Side-chain changes in a minibinder against a DUF192 domain-containing protein

The starting design is a helical minibinder of 94 residues, modelled with its third helix, the following loop and part of its fourth helix against a DUF192 domain-containing protein. All structures and changes in binding described here are computed, not measured.

Target sequence: MRRSWQDGERVLRTPNGPVPLRVAASYRARTRGLLGSDGITGALLLTPASSIHTVRMRFAIDVAYLDRRLRVLAVRTMPPGRVGRPRLRARHVLEAEAGAMAGWGVVRGAVLAVD

Starting design: NKEKLEKILEKIKKAKKEYEKVKKSGGSYSEFVKELKEIIKLIEKVKNKSGELDVVKDFLQMLVDAHADGKAYEKADFDLSVIYSKLEEIKKQQ

Predicted structure:
Amino acid sequence: MRRSWQDGERVLRTPNGPVPLRVAASYRARTRGLLGSDGITGALLLTPASSIHTVRMRFAIDVAYLDRRLRVLAVRTMPPGRVGRPRLRARHVLEAEAGAMAGWGVVRGAVLAVD
Amino acid sequence: NKEKLEKILEKIKKAKKEYEKVKKSGGSYSEFVKELKEIIKLIEKVKNKSGELDVVKDFLQMLVDAHADGKAYEKADFDLSVIYSKLEEIKKQQ
């Protein structure tokens, strides 16, 4: 039995090691995302989410779309001012500094975990 | 729920037409946003919603938030036809 997600700080387990994670589960937290920020340290998990937009953001990000088991469906680098297409199998969206996900081994097919 | 899903499907078609019209003409997306908000309200009235319908609702809400100022966004990578097809599948399961 799985508990529901809540806003807060956690650790993301990636193939290449642990990464600091912030979880945005509430509507307000998901809507805020990274707006007003000039960058990101670690990763941000939006849940539930099947897509993301970068409208009004000031920097590019890496985006990973995750299914309900935290398997990576796709990874994209998104510049500001974009709206991504929905991926109906996605249940979570992971955000990070542009270029960071490759270094963490976060690629299509990888299975992640959250502590 | 079948009747509510039919109304939702009709409104998705209308929203798609409005989106394409504004994208071509360069006007405001305000009417598109209004249509999406109505669709979200209809989805909220569906009893015993599947998780897939919740995903559709969340995506539509994200589109509302993304177009809140009414502006066009280049390289928008979404297609409401995919949402339409998914809603048809959900309706057939009713």

Along helix 3, binder V55 rests against target L88 and R91, binder F59 against target S51 and P86, and binder M62 against target I52, H53 and V83. Binder A66 meets target H53, while target R56 takes a backbone hydrogen bond from binder D65 and a salt bridge from binder D69. The binder's loop residues Y73, K75 and F78 touch target V55, R82 and V83 respectively, and its K86 reaches target L88 from helix 4. Each design is compared with the template, meaning the best design so far.

What does F59→N do in helix 3? The calculation disfavors it. Phenylalanine covers target S51 and P86, and with asparagine the binder cannot be placed reliably. A small polar amide is probably a poor substitute for an aromatic ring against proline.

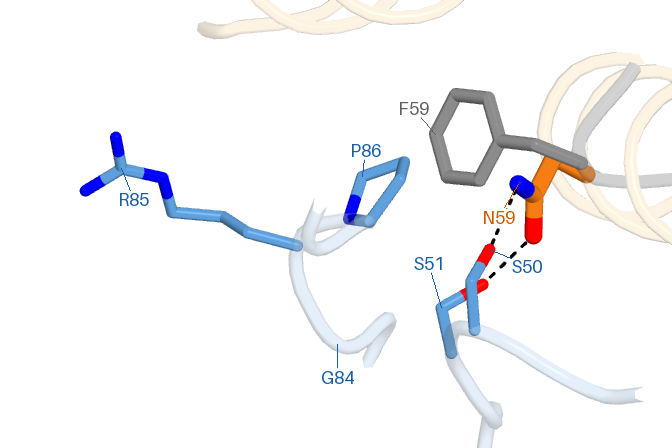
F59→N near target S50, S51 and P86, with the old side chain gray, the new one orange and target residues blue. Dashes in these pictures mark polar contacts in a single prediction; the text counts only contacts that most of the models share.

How does F59→M + E74→W + D77→S fare? It underperforms in silico. Binder E74 and D77 only graze the target loop from G81 to R85, and the new design has no dependable placement. Losing the ring against target P86 may matter again, but the combination hides each change's share.

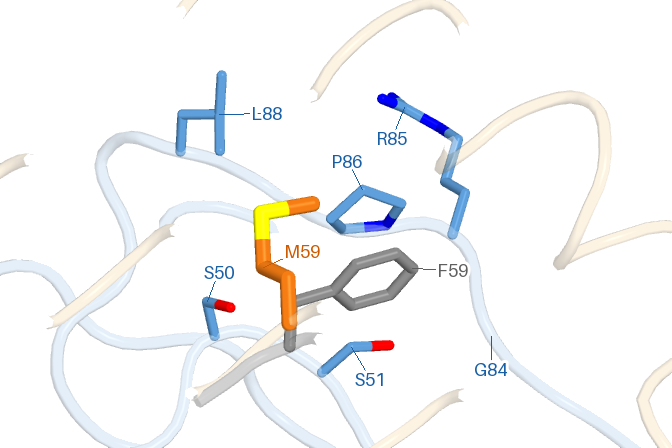
F59→M, laid onto the template's pose, near target S51, P86 and L88.

What comes of A66→I in helix 3? It is favored by the calculation and becomes the template. Alanine touches target H53, whereas isoleucine also reaches target V55, and this added nonpolar contact may explain the gain. Elsewhere, binder E52, F59 and Y73 pick up target L88, V83 and R56 respectively, while target R56 loses its backbone hydrogen bond from binder D65 and its salt bridge with binder D69.

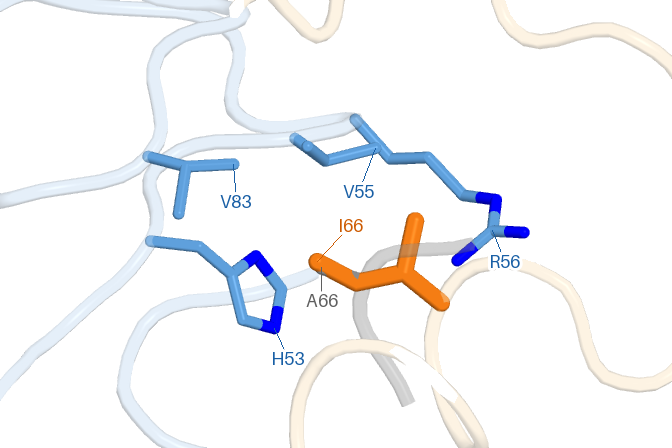
A66→I beside target H53, V55, R56 and V83.

Does D58→S in helix 3 make a difference? It underperforms the template in silico. Neither aspartate nor serine holds a lasting contact with the target here, so the contacts leave the result unexplained.

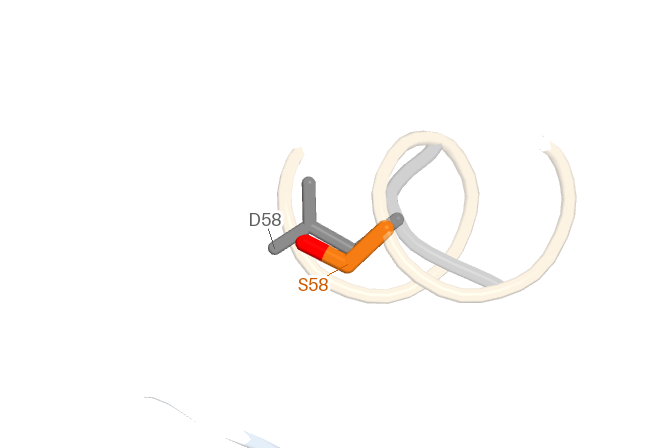
D58→S, with no target residue close enough to be drawn.

What about M62→R + A76→V + F78→I? The calculation disfavors this design. In the template, binder M62 lies across target S51, I52 and H53, and binder A76 and F78 meet target V83. The new arrangement is uncertain. Arginine may sit badly on an already arginine-rich target, though either loop change could also be responsible.

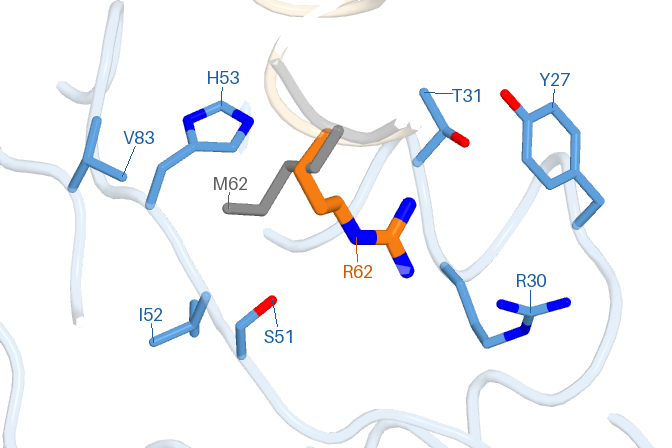
M62→R among target Y27, R30, S51, I52, H53 and V83.

How does E52→D + V55→N + Y73→P compare? It underperforms in silico. The shorter binder D52 only brushes target L88 and R89. Binder N55 stays against target S50 but trades nonpolar contact with target L88 for hydrogen bonds to the backbone of L88 and A90. Binder P73 touches target V55 and lacks tyrosine's hydrogen bond and packing with target R56. The new contacts apparently do not repay the losses.

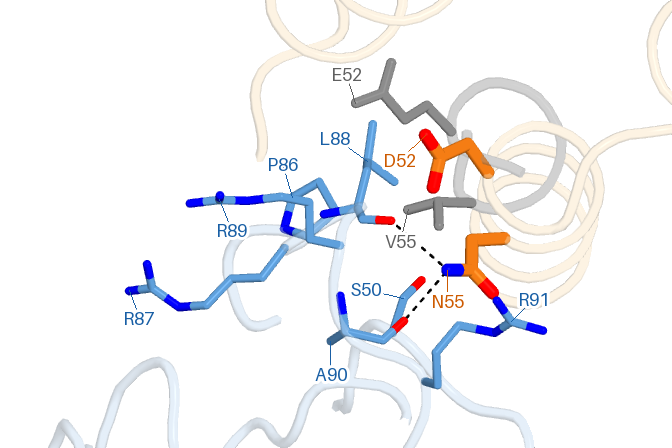
V55→N + E52→D near target S50, L88, R89 and A90.

What happens with D65→M in helix 3? The calculation strongly disfavors it. The template's aspartate hydrogen-bonds to target Y27, and the methionine design finds no reliable fit. This suggests that the site needs a polar partner more than extra nonpolar bulk.

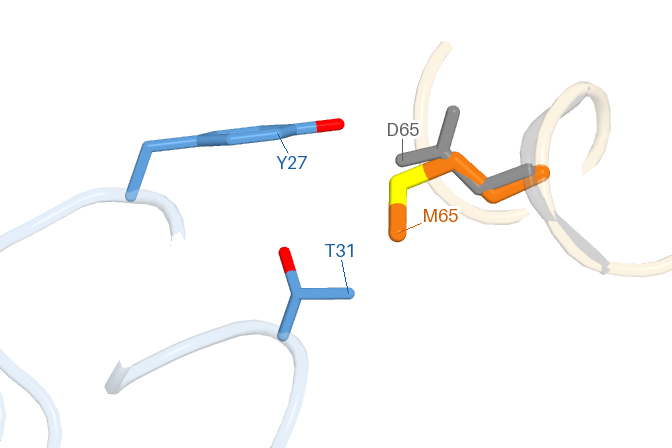
D65→M, laid onto the template's pose, beside target Y27 and T31.

How does the binder's loop take A76→F? The design underperforms in silico. Both side chains lean on target V83, so the much larger ring gains no new partner. The contacts do not show why it costs something.

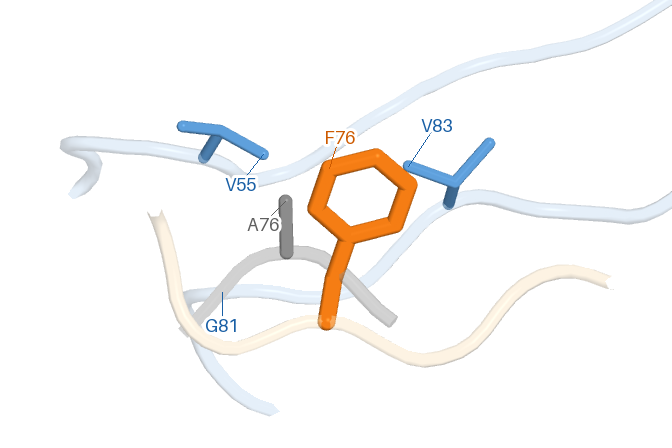
A76→F near target V55, G81 and V83.

And K75→Q, one position earlier? It underperforms by a wide margin in silico. The lysine only skims target G81 in this template, yet with glutamine the binder's position becomes uncertain. So light a contact does not account for so large an effect.

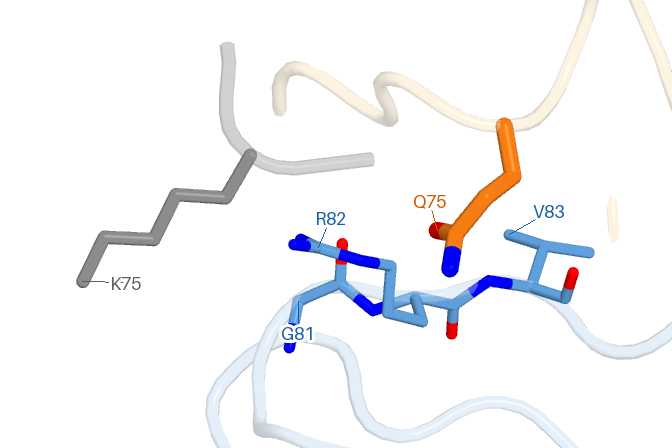
K75→Q, laid onto the template's pose, near target G81, R82 and V83.

Where does A76→K + D77→E + V82→T lead? It is heavily disfavored by the calculation. Beforehand, binder A76 sits against target V83, binder D77 grazes target G81 and V83, and binder V82 in helix 4 just reaches target R85. Afterwards there is no trustworthy arrangement to inspect. A charge beside nonpolar target V83 could be costly, but no change is isolated.

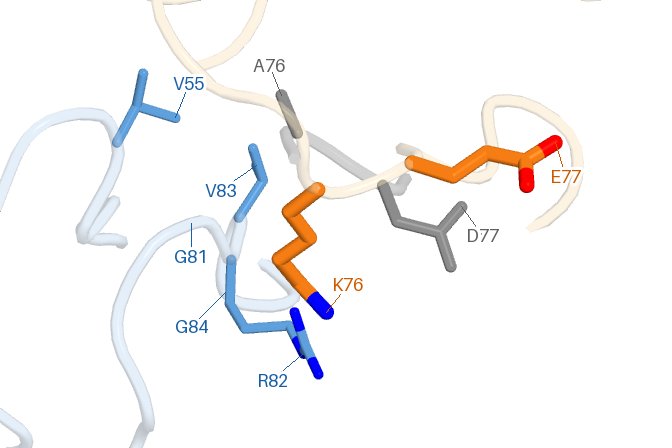
A76→K + D77→E, laid onto the template's pose, near target V55, G81, R82 and V83.

What does V55→F do in the binder's helix 3? The calculation strongly disfavors it. Valine fits against target S50 and L88, while the phenylalanine design cannot be placed with confidence. The ring may be too bulky for that space.

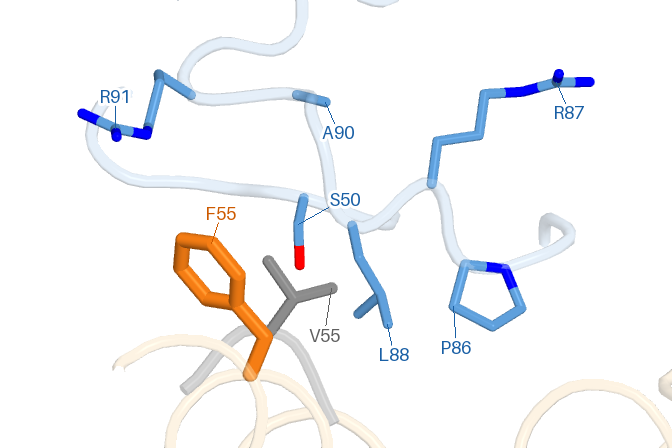
Binder V55→F near target S50, L88, A90 and R91.

How does G51→E + D58→S + I66→A turn out? It outperforms the template in silico, and all three helix 3 changes are carried forward. Where glycine hardly reaches target R91, binder E51 lies against it and forms salt bridges with target R68 and R91. Binder S58 now touches target P48 and hydrogen-bonds to its backbone. The restored binder A66 keeps target H53 but lets go of target V55.

The binder also shifts. Its Q61 meets target Y27 and hydrogen-bonds to target R30, and its M62 regains target V83. Meanwhile binder E52 leaves target L88, and binder V55 leaves target S50 and L88. The salt bridges are a plausible source of the gain, but cannot be credited alone. Serine at 58 and alanine at 66 each lose in the earlier single comparisons, so their value may depend on their surroundings.

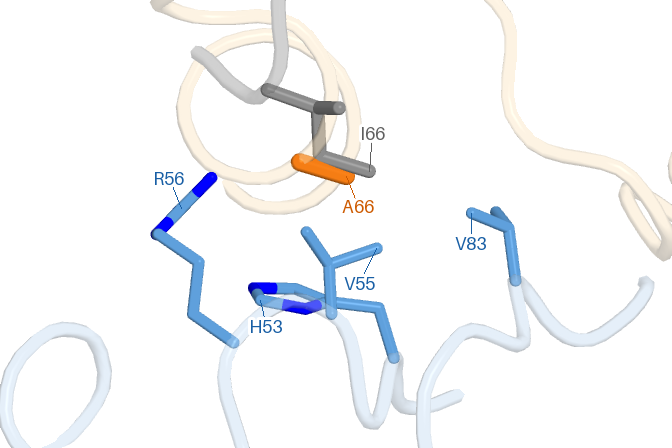
I66→A beside target H53, V55, R56 and V83.

What follows from M62→Q + A66→L + K75→W? The design underperforms badly in silico. In the template, binder M62 spans target S51, I52, H53 and V83, and binder A66 touches target H53. Binder K75 runs along target R82 and shares a backbone hydrogen bond with target V83. No reliable complex emerges after the changes. Both designs that make position 62 polar lose ground, hinting at a need for nonpolar packing, though both carry other changes.

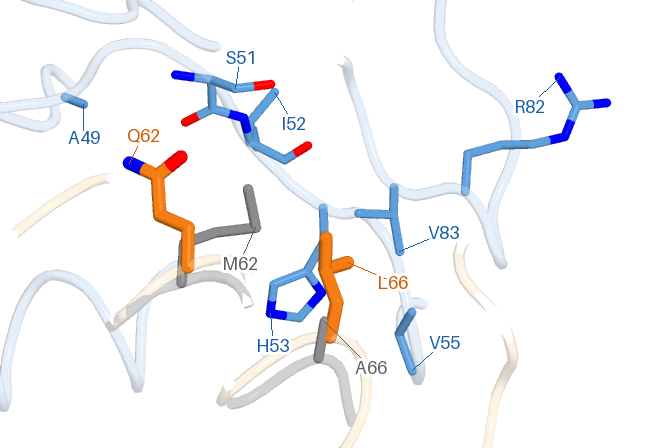
M62→Q + A66→L, laid onto the template's pose, near target S51, I52, H53 and V83.

Does F78→Y in the loop matter? It is strongly disfavored by the calculation. Phenylalanine rests on target V83, and adding just a hydroxyl leaves the binder without a convincing placement. That polar group may be forced into a spot with too little room or no hydrogen-bond partner.

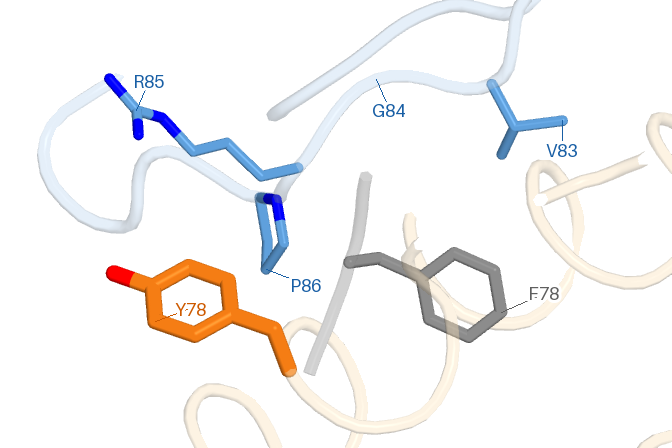
F78→Y, laid onto the template's pose, near target V83, G84, R85 and P86.

What is the effect of H67→Y in helix 3? It outperforms the template by a wide margin in silico and is kept. Histidine has no consistent target contact, whereas tyrosine reaches target V83, and binder V55 returns to target S50. The larger ring probably extends the cover that binder M62 and F78 already give to target V83.

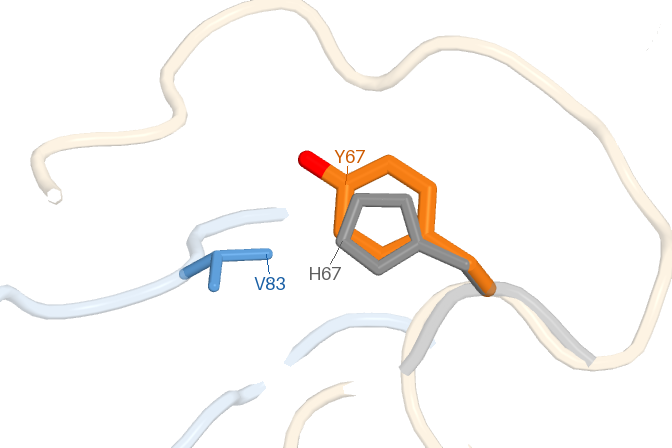
H67→Y beside target V83.

How does K75→E fare in the loop? The calculation heavily disfavors it. Lysine lies along target R82, with its backbone bonded to that of target V83, and the glutamate design has no dependable fit. Charge alone would suggest attraction to the arginine, so simple pairing does not explain this. Since the glutamine and tryptophan designs also lose, lysine may help hold the binder's loop in shape.

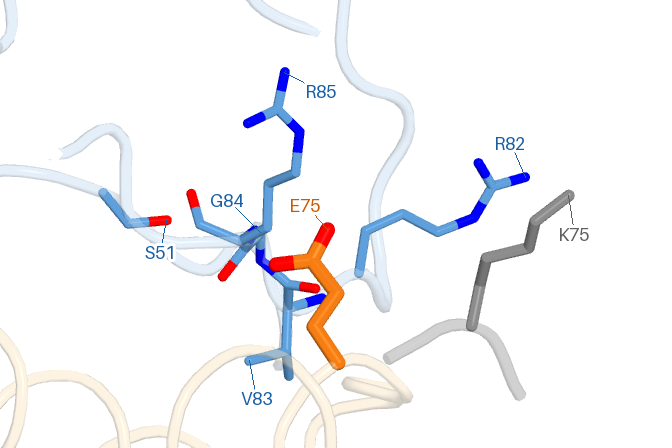
K75→E, laid onto the template's pose, near target R82, V83 and R85.

The best design overall differs from the start by G51→E + D58→S + H67→Y. It far outperforms the start in silico, and its interface is predicted with confidence.

Its sequence: NKEKLEKILEKIKKAKKEYEKVKKSGGSYSEFVKELKEIIKLIEKVKNKSEELDVVKSFLQMLVDAYADGKAYEKADFDLSVIYSKLEEIKKQQ

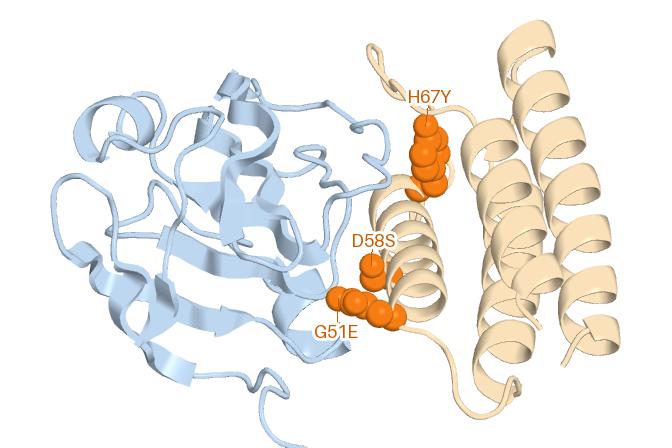
The whole final complex, with the target pale blue, the binder pale orange and the side chains that differ from the start as orange spheres.

What, then, does this target want from a binder? The predictions favor a nonpolar center, with binder F59 against target S51 and P86, binder M62 across target S51 to H53, and binder M62, Y67 and F78 around target V83. Tyrosine at 67 is the strongest gain traced to a single change.

Around that center they favor polar side chains with specific partners: acidic binder E51 for target R68 and R91, small binder S58 for the backbone of target P48, binder Q61 for target R30, and acidic binder D65 for target H53 and R56. In the modelled loop, binder K75 and D77 pair backbone to backbone with the target around V83 and R85, while binder V82, I83 and K86 in helix 4 cover target P86 and L88.

On the binder, the predictions argue against phenylalanine at 55 or 76, a hydroxyl on the ring at 78, and the replacements tried for F59, D65 and K75. Less directly, they discourage a polar residue at 62. Positions 58 and 66 are best judged together with the rest of the design, since isoleucine at 66 helps alone and serine at 58 hurts alone, yet the most favored design carries A66 and S58.